Interviewer: The target is a DUF6883 domain-containing protein from Lichenibacterium, possibly a single domain of it: MAVVTHLGIDPPKVTHYLLDLTSPQGRGKATFFLARGFSRDRPEEFALALVRQAFAGWPGDSLTVPDAVKHRITGPIACPDGTKPTILTVWYIADGDTTAMLTTARPGRFKGV

The starting binder is a nanobody, numbered sequentially along its chain: QVQLVESGGGLVQAGGSLRLSCGASGTSFRIIEMGWYRQASGKQRELVASIDDDGTTEYADSVKGRFTISRDNAKNTVYLQMNSLKPEDTAVYYCKALVRPGGGYAIYWGQGTQVTVSS

A model of the two together, with the target as the first chain:
Amino acid sequence: MAVVTHLGIDPPKVTHYLLDLTSPQGRGKATFFLARGFSRDRPEEFALALVRQAFAGWPGDSLTVPDAVKHRITGPIACPDGTKPTILTVWYIADGDTTAMLTTARPGRFKGV
Amino acid sequence: QVQLVESGGGLVQAGGSLRLSCGASGTSFRIIEMGWYRQASGKQRELVASIDDDGTTEYADSVKGRFTISRDNAKNTVYLQMNSLKPEDTAVYYCKALVRPGGGYAIYWGQGTQVTVSS
Repeated sequence: MAVVTHLGIDPPKVTHYLLDLTSPQGRGKATFFLARGFSRDRPEEFALALVRQAFAGWPGDSLTVPDAVKHRITGPIACPDGTKPTILTVWYIADGDTTAMLTTARPGRFKGV
Repeated sequence: QVQLVESGGGLVQAGGSLRLSCGASGTSFRIIEMGWYRQASGKQRELVASIDDDGTTEYADSVKGRFTISRDNAKNTVYLQMNSLKPEDTAVYYCKALVRPGGGYAIYWGQGTQVTVSS
């Protein structure tokens, strides 16, 4: 029997945060991803790129927290400009759930663990 | 639900060859990417090779030139041809797939197949 993990990305996480230059908390991330050719007009393209990045490194660095597990994945993301920069994605899965939800994505790597 | 079934593992002498297969079956799914990962005793699971739906491949440096990943889209199956095997290739080899079942994305792992390379 195969072990399965479902991956989820809330659409507003993409359109109103990670690719949104007007989001105060997301502007730095949006600057990075938009410069690589991702677009708010094509959010599914970005979502797939994030999911592929997570797939390649899954389960990554797992951290047990109260009532959940966080999976921290450091690895390259394939971008529309042809580059593959290293990013960190963080996924959260509540105890008893089978879906890990994206909490953030940013350039660079997780240090320390 | 999707099932991944690995086959082709076994015992082989150093310098020999093996071919692993991983078939995906189920209802209402599309394969986005498949790959092989391995775990030697006492070590973390590592990428060996992967292939996506465009045919783009990736290989670990330790297997480049010796291993070849390929796919048969009609059968939802990937193959790993392993040549010039070394004792260091001894591990459990896992098939891993990224699929789109209906409306979301999911990561599936196979149960693994043992490859043992004797010197």

Where do they meet?

Designer: The nanobody's CDR3 runs alongside the target strand from Val4 to Leu7 and covers a helical face bearing Leu48, Val51, Arg52 and Phe55, with Trp58 on a nearby loop. All structures and outcomes here are model predictions, not experimental measurements.

Interviewer: What does Val99→Ile do in the nanobody's CDR3?

Designer: Predicted binding is essentially unchanged. Neither side chain makes steady contact with the target, so the extra carbon appears to have nothing to reach. The starting design remains the current lead.

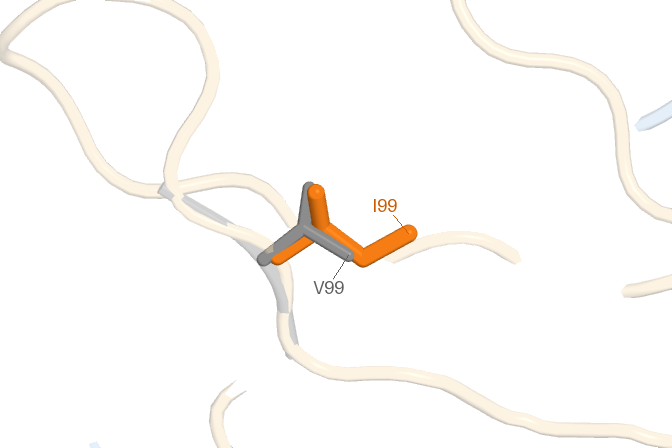
Val99→Ile, with no target residue near enough to draw; close-ups show old side chains in gray, new ones in orange and target residues in blue. Throughout, dashed lines are the polar contacts of just the one model drawn; the text follows the consensus of the predictions, so the two can differ.

Interviewer: And Tyr105→Ile, in the same loop?

Designer: Predicted binding is sharply reduced. Tyr105 makes a backbone hydrogen bond with target Leu7 and rests against target Leu48 and Val51. With isoleucine, the model finds no reliable placement for the nanobody. A short, branched side chain may be a poor substitute for the broad ring.

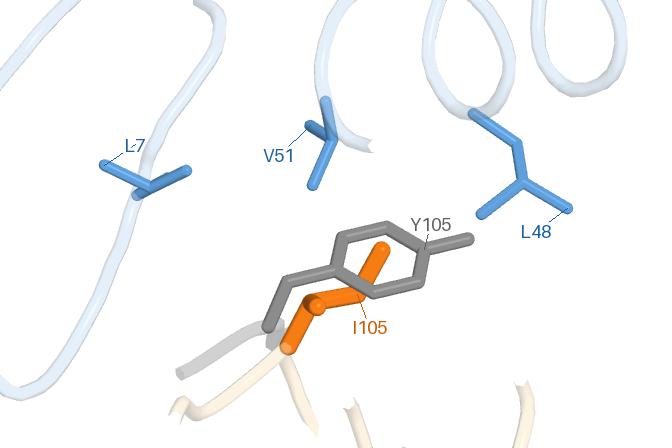
Tyr105→Ile beside target Leu7, Leu48 and Val51.

Interviewer: How about Tyr105→Leu?

Designer: This design is also far less likely to bind, by the model, and its placement is again uncertain. Being hydrophobic is apparently not enough here.

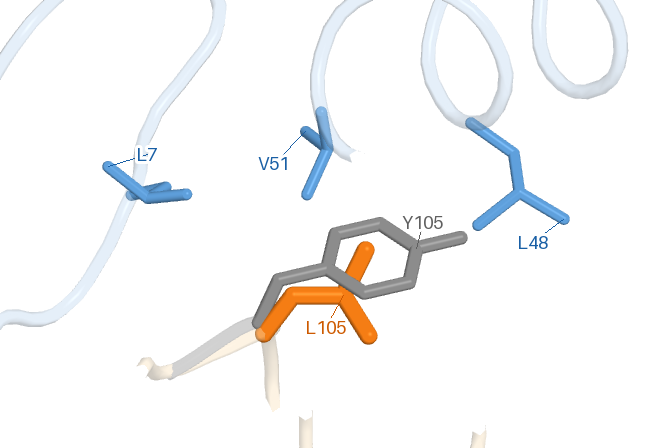
Tyr105→Leu with target Leu7, Leu48 and Val51.

Interviewer: What happens with Leu98→Phe?

Designer: Predicted binding is greatly reduced. Leu98, in CDR3, nestles against target Val51, Arg52 and Phe55, and phenylalanine leaves no convincing complex. Its rigid ring may not fit that space.

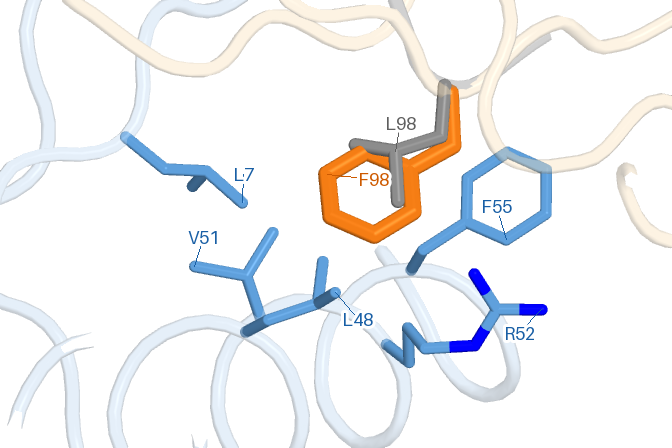
Leu98→Phe overlaid near target Val51, Arg52 and Phe55.

Interviewer: Take Glu33→Asn and Met34→Ala in CDR1, together with Thr56→Asn in CDR2.

Designer: Predicted binding is improved, and this becomes the current lead. Glu33 forms a salt bridge with target Arg52 and leans on target Phe55. Neutral Asn33 hydrogen-bonds to that arginine instead and lies against both residues. Ala34 grazes target Phe55, where methionine has no steady contact, while position 56 stays out of contact. No single mutation can take the credit, but that salt bridge seems dispensable.

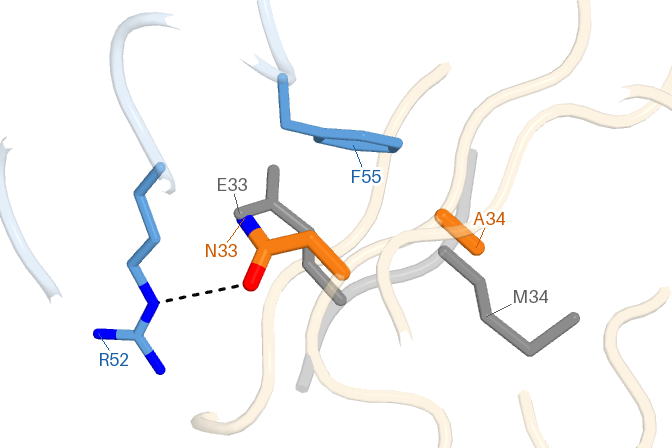
Glu33→Asn and Met34→Ala beside target Arg52 and Phe55.

Interviewer: On that lead, what about Leu98→Phe, Tyr105→Met and Ala106→Gln?

Designer: The model makes binding much less likely. It cannot settle on a complex, leaving in doubt both the helix contacts and Ala106's contact with target His6. The mutations' separate effects are unresolved.

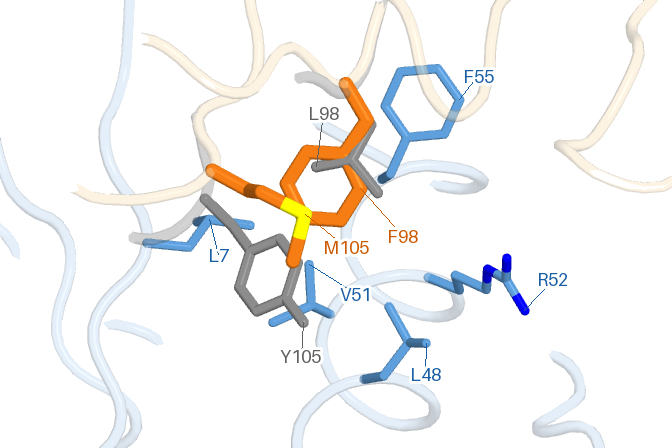
Tyr105→Met and Leu98→Phe overlaid near target Leu7, Leu48, Val51, Arg52 and Phe55.

Interviewer: And Leu98→Phe alone on the current lead?

Designer: Again, predicted binding is severely reduced, with no dependable placement. The changes in CDR1 and CDR2 do not make the ring tolerable.

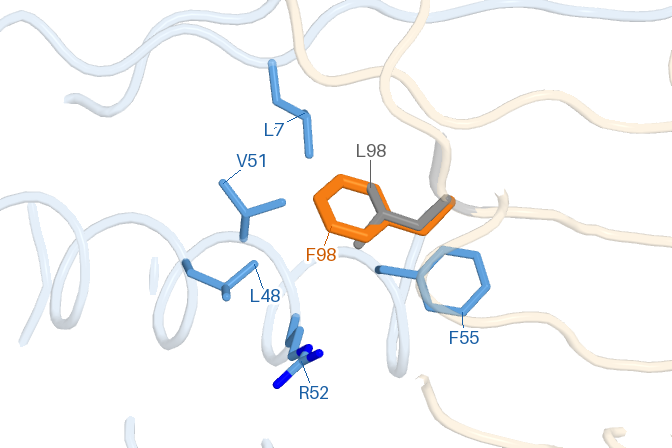
Leu98→Phe overlaid beside target Val51, Arg52 and Phe55.

Interviewer: What does Tyr105→Asp give?

Designer: Reduced predicted binding. Aspartate keeps the backbone bond to target Leu7 and still touches target Val51, but loses target Leu48. A short, charged group probably covers that nonpolar patch poorly. The contacts don't explain why the complex holds with aspartate but not with isoleucine or leucine.

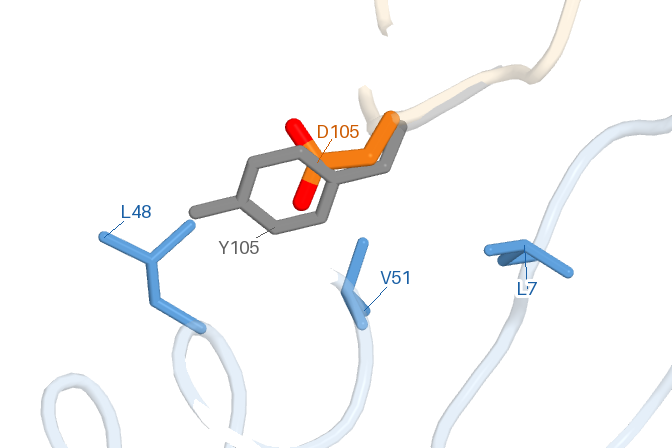
Tyr105→Asp with target Leu7, Leu48 and Val51.

Interviewer: How does Pro101→Gly fare in CDR3?

Designer: It is more likely to bind, by the model, and is carried forward as the current lead. Neither residue steadily touches the target, so contacts offer no explanation. Glycine may let the loop adopt a shape that proline restricts.

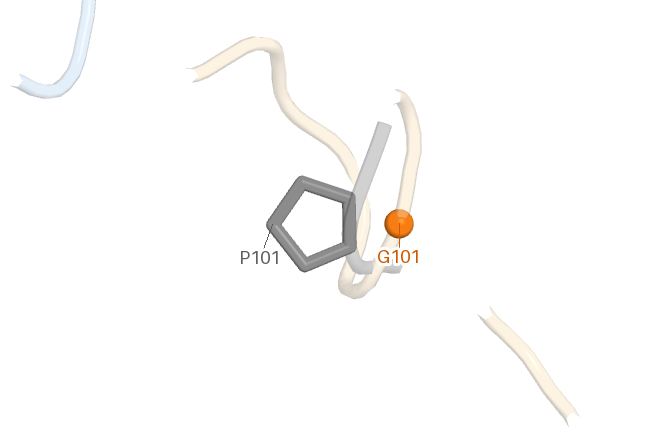
Pro101→Gly, with no target residue within drawing range.

Interviewer: What about Leu98→Ala?

Designer: Predicted binding is heavily reduced. Alanine still meets target Phe55 but no longer reaches target Val51 or Arg52. With the phenylalanine result, this suggests a space fitted to leucine's size and shape.

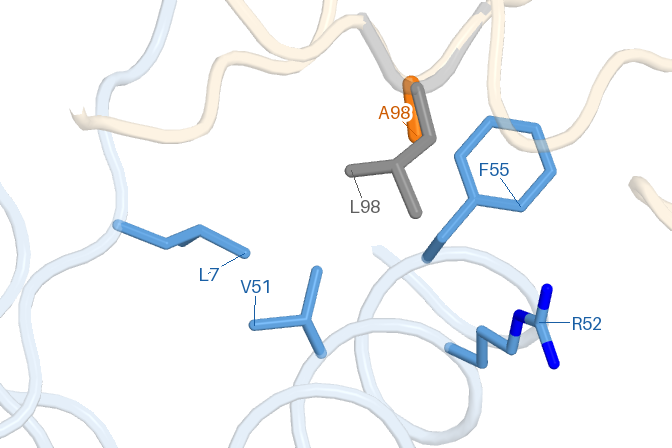
Leu98→Ala beside target Val51, Arg52 and Phe55.

Interviewer: And Ala34→Pro?

Designer: By the model, binding is far less likely. The faint contact with target Phe55 disappears, and the nanobody's Leu98 loses touch with target Arg52. Proline constrains the backbone and lacks an amide hydrogen, so it may disturb the structure supporting CDR3.

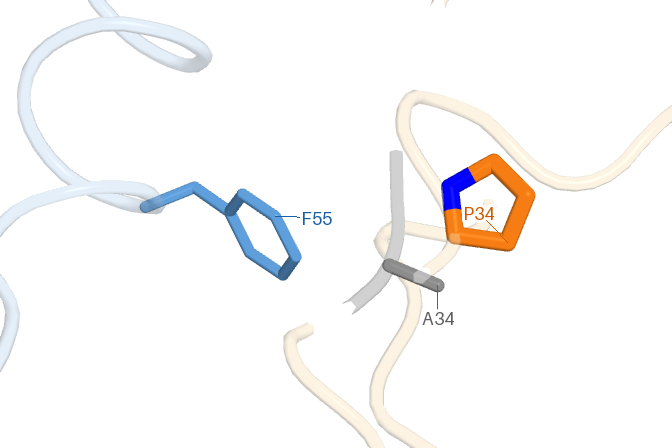
Ala34→Pro near target Phe55.

Interviewer: What comes of Tyr108→Trp in CDR3?

Designer: Predicted binding is reduced. Both rings lie against target Val4, so the larger one gains no new partner. The contacts leave the decline unexplained.

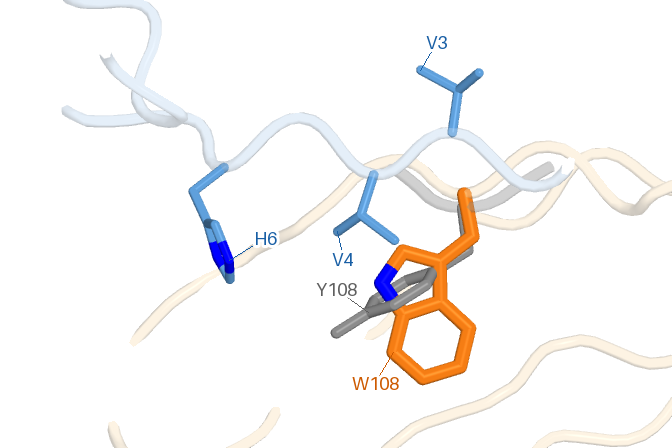
Tyr108→Trp with target Val3, Val4 and His6.

Interviewer: Consider Ala34→Pro, Ala97→Arg and Leu98→Met together.

Designer: Predicted binding is drastically reduced, and no reliable complex emerges. In the current lead, Ala34 and Ala97 brush target Phe55, which Leu98 also contacts. Proline is already costly alone, so this says little about arginine or methionine.

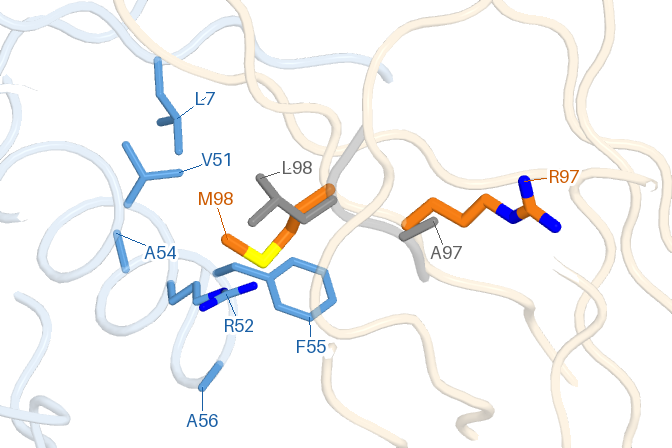
Leu98→Met and Ala97→Arg overlaid near target Val51, Arg52, Ala54 and Phe55.

Interviewer: How about Tyr105→Trp, Ala106→Tyr and Ile107→Arg?

Designer: That design is much less likely to bind, by the model, and docks differently. In the current lead, Ile107 makes a backbone hydrogen bond with target Thr5 and sits against target Leu7, Phe55 and Trp58, a nonpolar setting that probably disfavors arginine. Now the strand pairing at 105 and 107 is gone. Trp105 lands on target Leu21, Thr31, Leu34 and Ala35, Tyr106 has no steady partner, and Arg107 approaches the similarly charged target Arg36. No one mutation can be singled out.

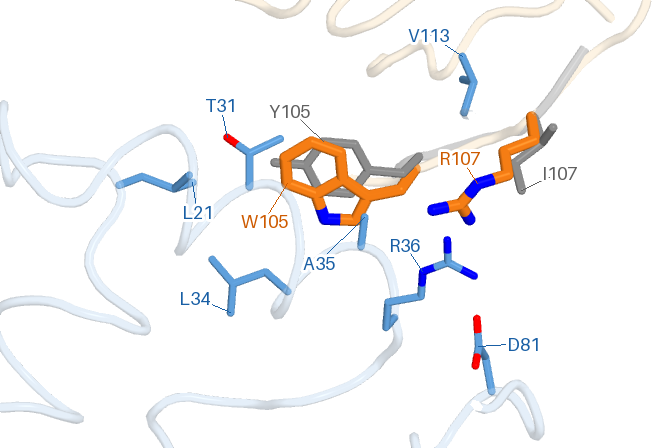
Tyr105→Trp and Ile107→Arg overlaid near target Leu21, Thr31, Leu34, Ala35 and Arg36.

Interviewer: What does Ala34→Trp do?

Designer: Predicted binding is improved, making this the current lead. Like alanine, tryptophan only skims target Phe55. However, the nanobody's framework Tyr37 gains a hydrogen bond to the backbone of target Ala56. The benefit may be indirect, with the bulky ring adjusting how the nanobody sits.

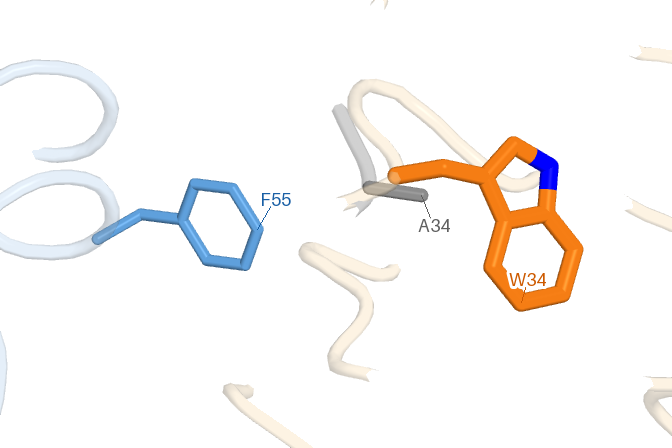
Ala34→Trp near target Phe55.

Interviewer: And Ile32→Arg, Leu98→Asp and Ala106→Leu?

Designer: Predicted binding is steeply reduced, with no trustworthy placement. Ile32, in CDR1, lightly touches target Leu48 and Arg52, so arginine there could meet repulsion. Aspartate would put a charge by target Val51 and Phe55, and leucine would add bulk by target His6. Any of these could contribute.

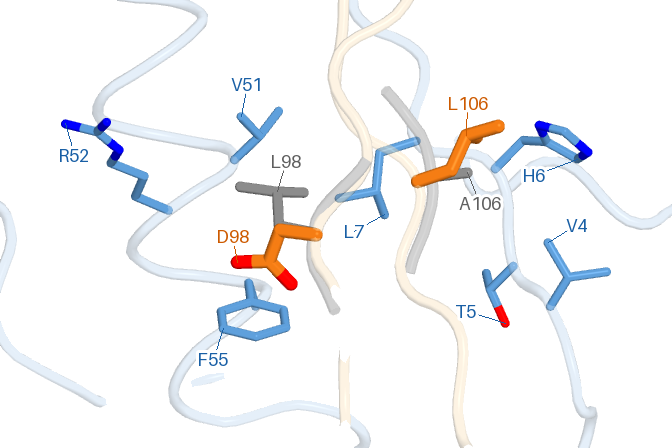
Ala106→Leu and Leu98→Asp overlaid near target His6, Val51, Arg52 and Phe55.

Interviewer: Which design comes out best overall?

Designer: The one carrying Glu33→Asn, Met34→Trp, Thr56→Asn and Pro101→Gly. Its interface is confidently modelled, and its predicted binding is greatly improved over the start: QVQLVESGGGLVQAGGSLRLSCGASGTSFRIINWGWYRQASGKQRELVASIDDDGNTEYADSVKGRFTISRDNAKNTVYLQMNSLKPEDTAVYYCKALVRGGGGYAIYWGQGTQVTVSS

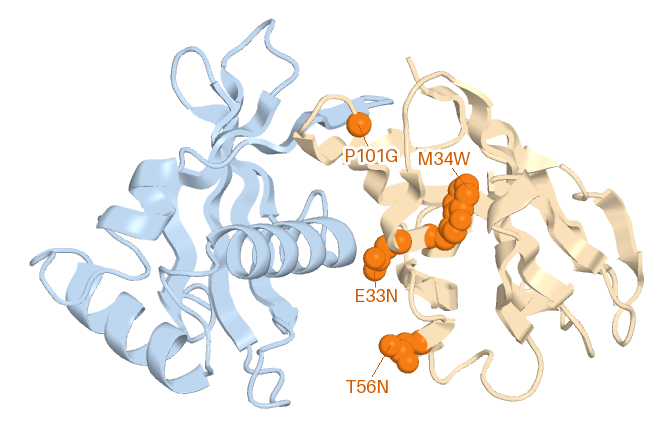
The final complex, with the target pale blue, the binder pale orange and side chains that differ from the start as orange spheres.

Interviewer: What does this target want from a binder?

Designer: The predictions favor backbone pairing combined with closely fitted nonpolar side chains. The nanobody's Tyr105, Ile107 and Trp109 pair with target Leu7, Thr5 and Val3, respectively, with Ala106 and Tyr108 resting on the same strand. The helical face favors tyrosine at binder position 105 and leucine at 98, while Ile107 covers target Phe55 and Trp58.

Polar groups complete the modelled interface. The binder's Asn33 hydrogen-bonds to target Arg52, and its Asp53 forms a salt bridge with that arginine. Its Lys96 bonds to the backbone of target Phe55 and Trp58, and its Tyr37 to that of target Ala56.

Away from the main contacts, the predictions favor glycine at binder position 101 and tryptophan at 34. They argue against phenylalanine or alanine at 98, isoleucine, leucine or aspartate at 105, tryptophan at 108, and proline at 34.